The target is acyl carrier protein: MSNVEERVKKIVAEQLGVKEDIANDASFVDDLGADSLDTVELVMALEEEFECEIPDDEAEKITTVQQAIDYVAKNA

The starting binder is a nanobody (VHH), numbered sequentially along its chain: QVQLQESGGGLVQAGGSLRLSCAASGSIFSEYVMGWYRQAPGKQRELLASINSDGRTRYADSVKDRFTISRDNAKNTVYLQINSLKPEDTAVYYCNSLSADSSGKFSRYWGQGTQVTVSS

This is the structural model for those sequences.
């Protein structure tokens, strides 16, 4: 069984170069050091991993790890 | 503003291969994440492969053994090599670019698509 939280955190760690012990409320930019290209790459990596399309308006709202988990759990 | 033009689609027999091209113009190509999507009739569009500005690639599990994405920054072009084609791969294939500005606002552009038809 896949664990959405674990899969999301693995992607975040890989894309941002951080360790996988990531707080769910961590902000990609403020806490994990993401720049604007990192946020694009993260969104597309989530789309690829979960085989879904994330509309730009929704993607712009995904700024924390928990928000990414919530989106893909609801929409994937 | 970015303009994307796909080419290389067509009719091919099962087991065959095609190389799709996506030529980009307008913006700095190396600042965008590029992706290939497809949409079969009556189905949702799906991401197949992406390549970031560093050349790092990702693939959907359904195609990872058969498809290869690459980019040529000097030509502002992204390629999708699609091998061992099956009738189920019949779809319109779209090139896509995505970037974000310093405020986190996304800019996404799509090409018009190129038809791939795989006959049995």
């Amino acid at each position: 069984m896949s664990n959405v939280e674990e899969r999301v955190k693995k992607i975040v760690a890989e894309q941002l170069g951080v360790k996988e012990d990531i707080a769910n409320d961590a902000s990609f930019v403020d806490d994990l050091g993401a720049d604007s290209l990192d946020t694009v790459e993260l969104v597309m990596a989530l789309e690829e991993e979960f085989e879904c399309e994330i509309p730009d308006d929704e993607a712009e709202k995904i700024t924390t790890v928990q928000q990414a988990i919530d989106y893909v759990a609801k929409n994937a | 503003q970015v303009q994307l033009q796909e080419s290389g689609g067509g009719l091919v027999q099962a087991g065959g291969s095609l190389r799709l091209s996506c030529a980009a113009s307008g913006s700095i190509f190396s600042e965008y994440v590029m992706g290939w999507y497809r949409q079969a009739p009556g189905k949702q569009r799906e991401l197949l492969a992406s390549i970031n500005s560093d050349g790092r690639t990702r693939y959907a599990d359904s195609v990872k053994d058969r498809f290869t994405i690459s980019r040529d920054n000097a030509k502002n072009t992204v390629y999708l090599q699609i091998n061992s084609l099956k009738p189920e791969d019949t779809a319109v294939y779209y090139c896509n670019s995505l970037s974000a500005d310093s405020s986190g606002k996304f800019s996404r552009y799509w090409g018009q698509g190129t038809q791939v038809t795989v006959s049995s």

All structures and outcomes here come from computed predictions, and none reflects a measured affinity.

## Step 1: Ala100Ser and Arg108Tyr

Predicted binding with Ala100Ser and Arg108Tyr, both in the binder's CDR3 loop, worsens. In the starting design, Ala100 rests against target Ser36 and makes a backbone hydrogen bond to it, while Arg108 forms salt bridges with target Glu47 and Asp56. The variant cannot be placed reliably on the target. Tyrosine has no positive charge to offer those acids, a plausible cause, though the serine may contribute. The starting design remains the running best.

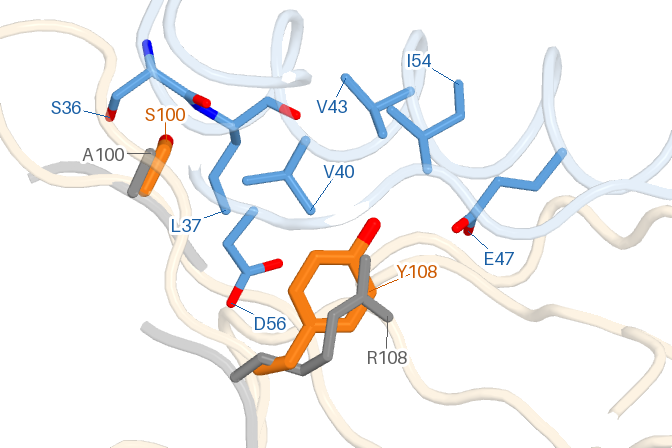
Arg108Tyr and Ala100Ser are laid onto the earlier pose near target Ser36, Glu47 and Asp56, with old side chains gray, new ones orange and target residues blue. Here and below, any dashes link polar atoms that lie close in one sampled model; the text counts only contacts that most of the models share.

## Step 2: Leu98Tyr, Ser99Ala and Ser102Val

In simulations of the complex, the variant with Leu98Tyr, Ser99Ala and Ser102Val in CDR3 is predicted to bind more favorably than the running best. Leu98 lay against target Val40 and Met44, and the larger tyrosine also reaches Val43. Position 99 still only grazes target Val40, and position 102 makes no lasting contact.

Elsewhere, binder Asn52, Lys105 and Phe106 gain contact with target Leu37, Glu60 and Thr39, respectively. Asn52 loses its packing against target Glu41, and binder Arg58 loses its salt bridge to Glu14 and its contact with Ala45. Fuller coverage of the hydrophobic patch may explain the gain, but the tyrosine is not tested alone. All three substitutions are carried forward.

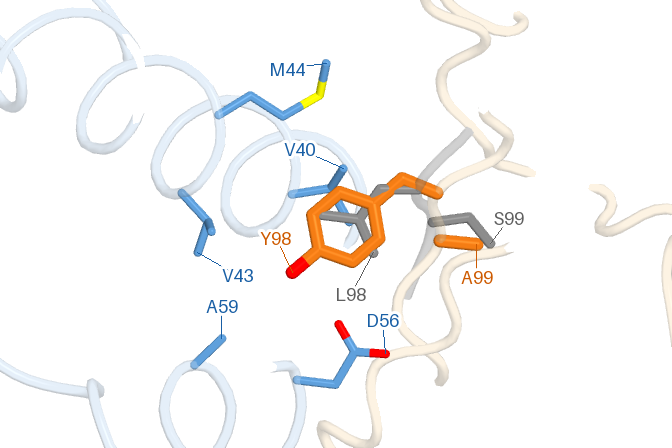
Leu98Tyr and Ser99Ala are shown with target Val40, Val43 and Met44.

## Step 3: Ile28Phe

As far as binding the target goes, Ile28Phe in CDR1 is predicted to be detrimental. Neither side chain makes sustained contact with the target, so the contacts do not explain the result. Ile28 stays.

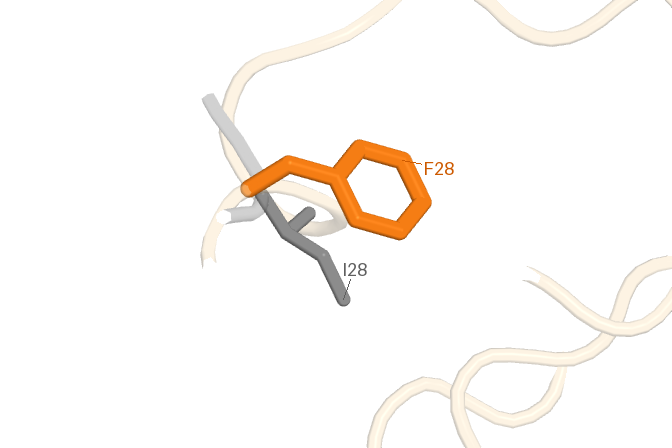
Ile28Phe is shown with no target residue close enough to draw.

## Step 4: Asp54Ala

Modelled binding with Asp54Ala in CDR2 improves. The aspartate only brushed target Leu37, and the alanine has no persistent contact. Removing a negative charge near a hydrophobic residue, on a target rich in acids, may relieve an unfavorable environment. This variant becomes the running best.

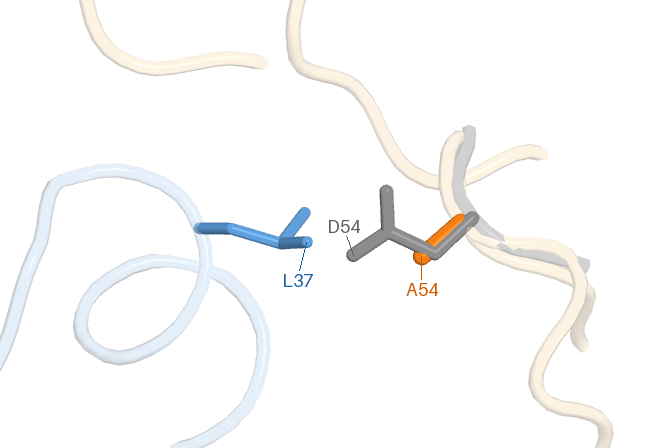
Asp54Ala is shown beside target Leu37.

## Step 5: Tyr32Pro, Asp101Glu and Phe106Pro

The variant with Tyr32Pro in CDR1 and Asp101Glu and Phe106Pro in CDR3 is predicted to bind far less favorably than the running best. Tyr32 and Asp101 only skimmed target Leu37 and Ser36, respectively. Phe106, however, lay against target Thr39, Val40, Val43, Asp56, Ala59 and Glu60, with a backbone hydrogen bond to Glu60.

No dependable complex emerges. Losing that broadly engaged ring is the likeliest cause, although either proline could also distort its loop. None of the substitutions is kept.

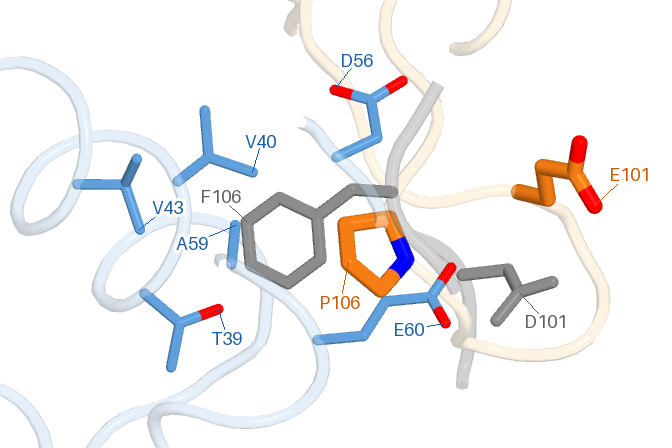
Phe106Pro and Asp101Glu are shown with target Thr39, Val40, Val43, Asp56, Ala59 and Glu60.

## Step 6: Asp101Tyr and Ser107Leu

For predicted binding, Asp101Tyr with Ser107Leu in CDR3 is strongly detrimental. Asp101 made only glancing contact with target Ser36, as did Ser107 with target Asp56, and the variant has no trustworthy placement. Such light contacts explain little, though bulkier, more hydrophobic side chains might disturb the loop that presents Phe106 and Arg108. The running best stands.

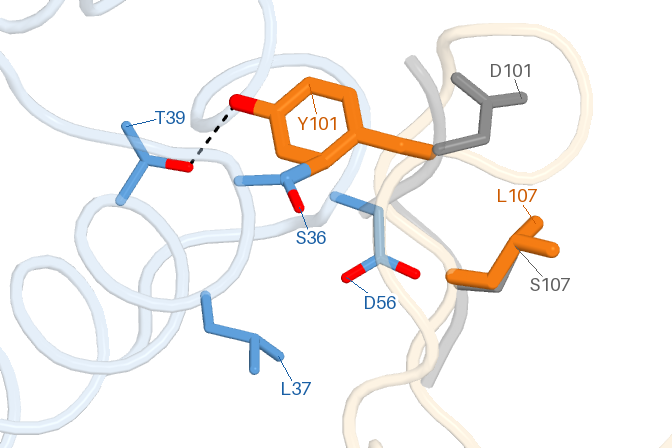
Asp101Tyr and Ser107Leu are shown near target Ser36, Leu37, Thr39 and Asp56.

## Step 7: Tyr98Gln and Lys105His

Computed binding with Tyr98Gln and Lys105His in CDR3 worsens sharply. Glutamine retains contact with target Met44 but loses Val40 and Val43. His105 keeps the lysine's contact with target Glu60 and adds a hydrogen bond to it, while the binder's framework Arg45 loses its salt bridge to target Glu53.

The new hydrogen bond evidently does not offset the losses. A flexible, polar amide is probably a poor replacement for a ring over hydrophobic residues, though the histidine may share the blame. Both substitutions are dropped.

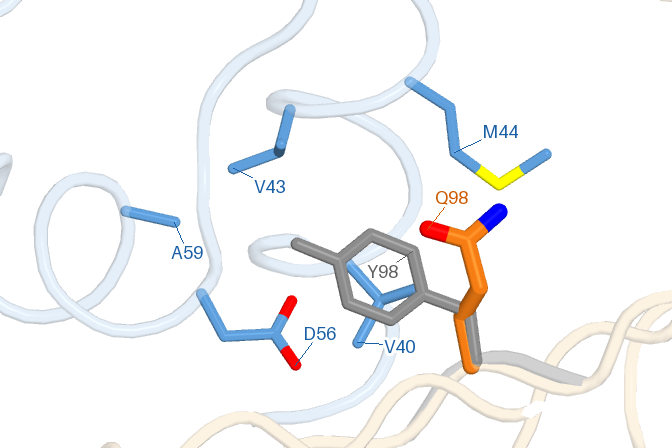
Tyr98Gln is shown with target Val40, Val43 and Met44.

## Step 8: Asn52Asp

In simulations, the CDR2 variant Asn52Asp is predicted to bind far less favorably than the running best. Both side chains touch target Leu37, but only asparagine hydrogen-bonds to target Glu41. The binder's framework Tyr37 gains contact with target Met44, without rescuing the result.

This single substitution is instructive because the shape hardly changes. Asparagine's amide can donate a hydrogen bond to glutamate, whereas a charged aspartate cannot and probably repels it. Asn52 is retained.

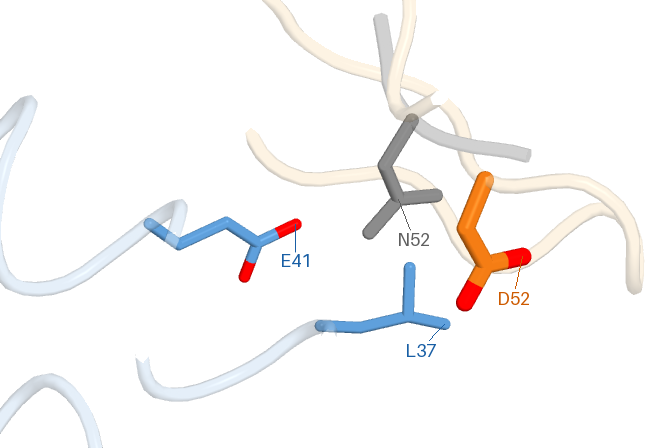
Asn52Asp is shown beside target Leu37 and Glu41.

## Step 9: Glu31Asp, Tyr98Phe and Ala100Ile

As far as predicted binding goes, Glu31Asp in CDR1 with Tyr98Phe and Ala100Ile in CDR3 is roughly neutral. Glu31 sat near the like charge of target Asp35, while the shorter aspartate touches Ser36 and Leu37. Phe98 covers target Val40, Val43 and Met44 as tyrosine did, suggesting that the ring matters more than the hydroxyl.

Ile100 settles against target Ser36 and Val40, which alanine only grazed. Binder Arg108 gains a hydrogen bond to the backbone of target Ile54 and a salt bridge with Asp56. These added contacts bring no clear advantage, and the running best is unchanged.

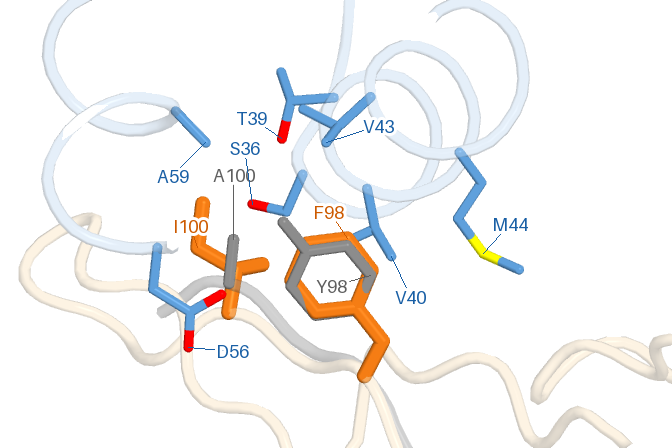
Tyr98Phe and Ala100Ile are shown with target Ser36, Val40, Val43 and Met44.

## Step 10: Ser53Arg, Ala100Gly and Gly104Phe

Predicted binding with Ser53Arg in CDR2 and Ala100Gly and Gly104Phe in CDR3 worsens greatly. The original residues were all peripheral: Ser53 brushed target Leu37, Ala100 brushed Ser36, Thr39 and Val40, and Gly104 brushed Glu60. The variant finds no convincing position, and the contacts do not say why. Adding one glycine and removing another could change the shapes CDR3 can adopt. The set is discarded.

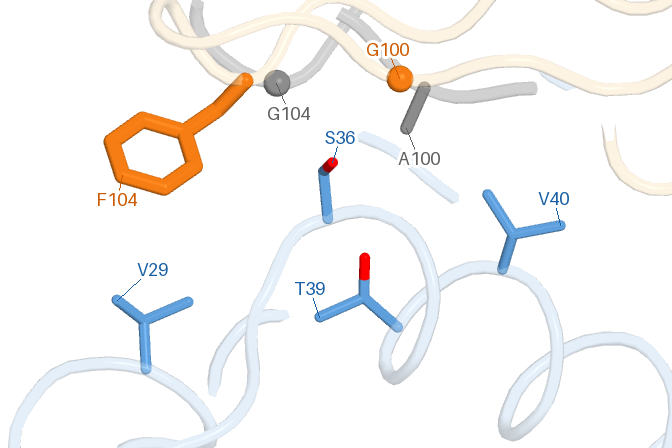
Gly104Phe and Ala100Gly are shown near target Val29, Ser36, Thr39 and Val40.

## Step 11: Tyr32Arg, Arg58Thr and Ser103Tyr

The variant with Tyr32Arg in CDR1, Arg58Thr in CDR2 and Ser103Tyr in CDR3 is computed to bind more favorably than the running best. None of the new side chains holds a contact with the target. Tyr32's light touch on target Leu37 disappears, as does the hydrogen bond that Arg58 had come to make with target Gln15.

Binder Asp101 gains a backbone hydrogen bond to target Ser36, and binder Val33 loses contact with Glu41. The benefit may be indirect, through how the loops sit, and cannot be assigned to one substitution. All three are carried forward.

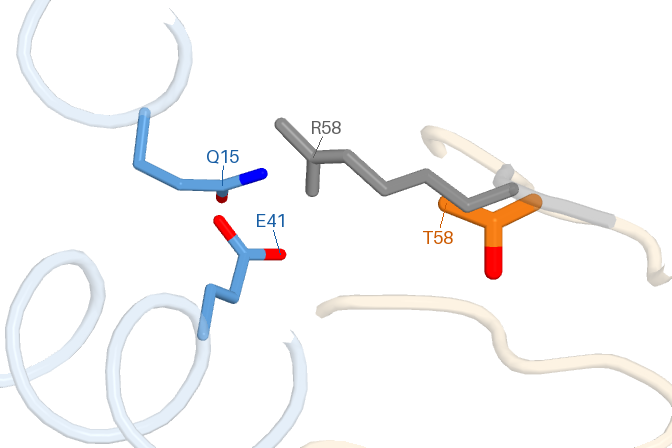
Arg58Thr is shown with target Gln15 and Glu41.

## Step 12: Tyr98Phe, Asp101Leu and Arg108Trp

Together, Tyr98Phe, Asp101Leu and Arg108Trp in CDR3 are predicted to be highly detrimental to binding. Beforehand, Tyr98 covered the hydrophobic patch, Asp101 made its backbone hydrogen bond to target Ser36, and Arg108 had a salt bridge with target Glu47 and a backbone hydrogen bond to Asp56. The variant yields no reliable arrangement.

Phe98 kept its contacts in step 9, so suspicion falls on the other two. As in step 1, an uncharged aromatic at position 108 cannot supply the salt bridge. Nothing is kept.

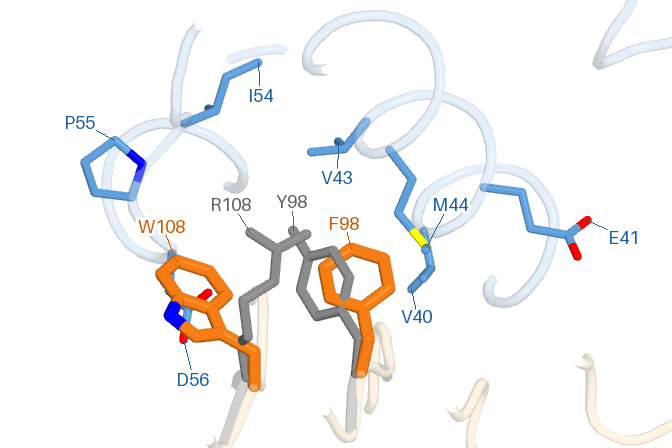
Tyr98Phe and Arg108Trp are laid onto the earlier pose near target Val40, Val43, Met44 and Asp56.

## Step 13: Tyr98Ile and Ala99Val

Modelled binding with Tyr98Ile and Ala99Val in CDR3 worsens markedly. Tyr98 spanned target Val40, Val43 and Met44, and Ala99 only grazed Val40. The variant's placement is uncertain. Leucine did reach part of this patch in the starting design, so a ring is not obligatory, but two neighboring residues that branch close to the backbone may fit the loop poorly. Tyr98 and Ala99 stay.

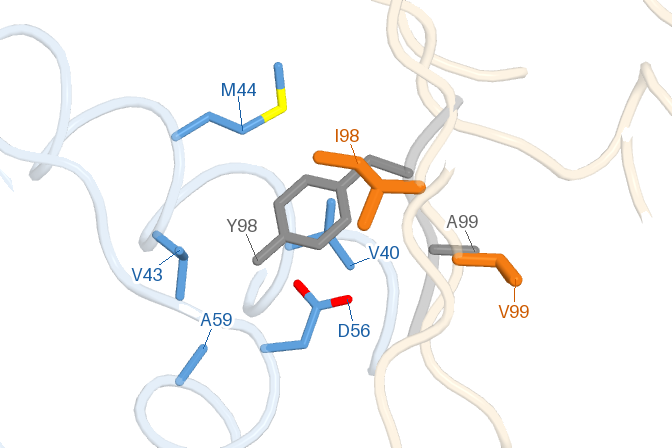
Tyr98Ile and Ala99Val are shown with target Val40, Val43 and Met44.

## Step 14: Ile28Phe and Arg56Ser

In simulations, the variant with Ile28Phe in CDR1 and Arg56Ser in CDR2 is predicted to bind more favorably than the running best. Neither position keeps contact with the target before or after, leaving the gain unexplained. Ile28Phe alone was unfavorable in step 3, but the surrounding design has since changed, so Arg56Ser cannot simply take the credit. Both are carried forward.

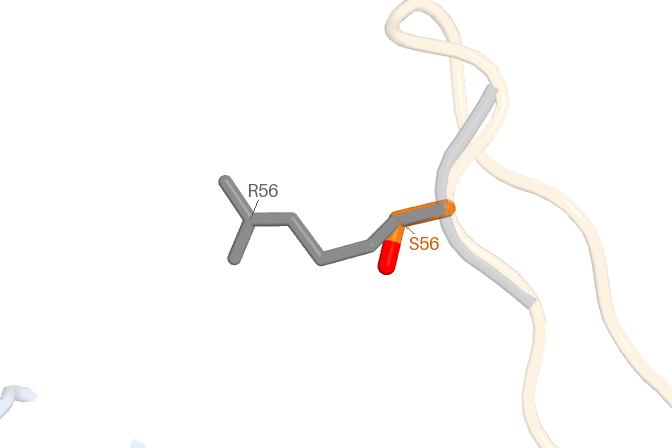
Arg56Ser is shown with no target residue near enough to draw.

## Step 15: Asn52Arg, Ser107Val and Arg108Glu

For computed binding, Asn52Arg in CDR2 with Ser107Val and Arg108Glu in CDR3 is severely detrimental. Asn52 touched target Leu37 and hydrogen-bonded to Glu41, Ser107 skimmed target Asp56, and Arg108 paired with target Glu47. No credible complex is obtained. Glu108 would put a negative charge among acids, and Arg52, though opposite in charge to Glu41, may be too long for the site. The running best stands.

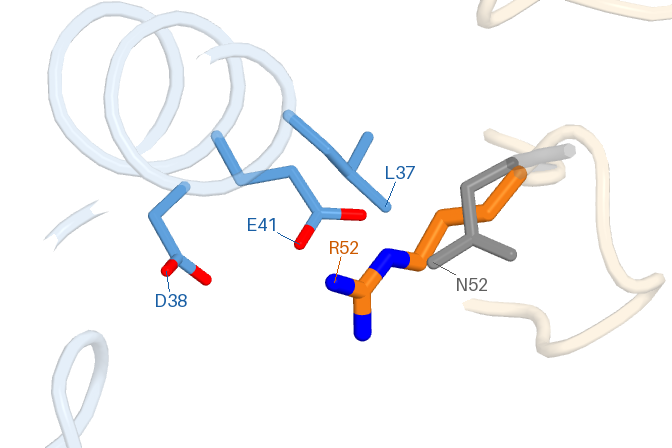
Asn52Arg is laid onto the earlier pose beside target Leu37, Asp38 and Glu41.

## Step 16: Ala99Pro and Ser107Lys

Predicted binding with Ala99Pro and Ser107Lys in CDR3 worsens steeply. Ala99 and Ser107 only brushed target Val40 and Asp56, respectively, and the variant cannot be positioned with confidence. Lysine might seem suited to a nearby aspartate, but any benefit is hidden, perhaps because proline constrains the backbone next to Tyr98. Neither substitution is kept.

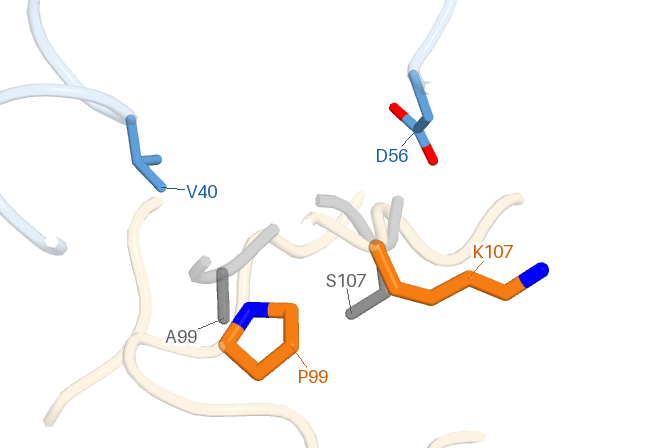
Ser107Lys and Ala99Pro are shown with target Val40 and Asp56.

## Step 17: Val33Ala, Gly104Asp and Phe106Thr

The variant with Val33Ala in CDR1 and Gly104Asp and Phe106Thr in CDR3 is modelled to bind far less favorably than the running best. Val33 rested against target Val40 and Met44, Gly104 grazed target Glu60, and Phe106 made the broad contact described in step 5. No stable placement can be assigned. Two hydrophobic contact residues shrink while an acid arrives near Glu60, and any of these could hurt. The set is dropped.

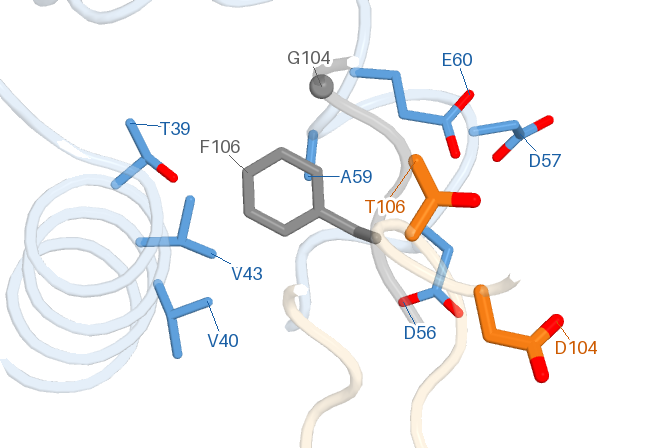
Phe106Thr and Gly104Asp are laid onto the earlier pose near target Val40, Val43, Asp56 and Glu60.

## The resulting design

The overall best is the design from step 14: QVQLQESGGGLVQAGGSLRLSCAASGSFFSERVMGWYRQAPGKQRELLASINSAGSTTYADSVKDRFTISRDNAKNTVYLQINSLKPEDTAVYYCNSYAADVYGKFSRYWGQGTQVTVSS

It carries Ile28Phe, Tyr32Arg, Asp54Ala, Arg56Ser, Arg58Thr, Leu98Tyr, Ser99Ala, Ser102Val and Ser103Tyr. It is predicted to bind far better than the starting design, and its interface is modelled with confidence.

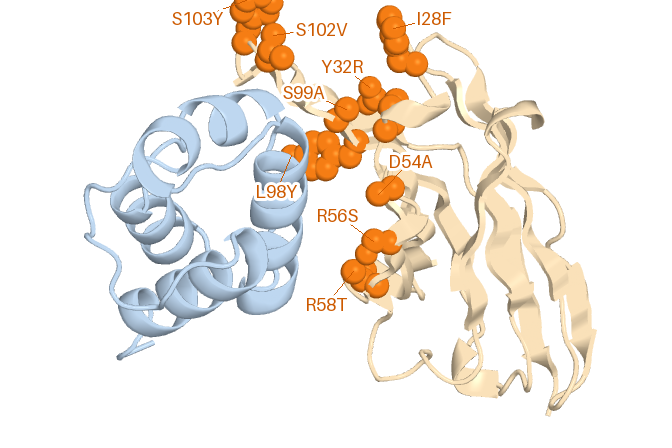
The whole final complex is shown with the target pale blue, the binder pale orange and side chains that differ from the start as orange spheres.

## What this target wants

The predictions favor hydrophobic coverage of the helical patch formed by target Val40, Val43 and Met44. Binder Val33, an aromatic ring at position 98 and Phe106 provide it, with Phe106 extending to target Ala59 and Glu60. Framework Leu47 adds contact with target Met44 and Glu48.

Around that patch, they favor polar partners for the target's acids: the neutral donor Asn52 for Glu41, and the positive Arg108 for Glu47. Binder Lys105 lies against target Glu60, Asp101 makes a backbone hydrogen bond to target Ser36, and framework Gln44 hydrogen-bonds to the backbone of target Glu51. Alanine is preferred to aspartate at binder position 54.

The clearest thing to avoid is an acid at binder position 52. On the evidence of combined substitutions, the predictions also disfavor losing Arg108 or Phe106, putting glutamine or isoleucine at position 98, introducing proline into CDR3, and enlarging Asp101, Gly104 or Ser107.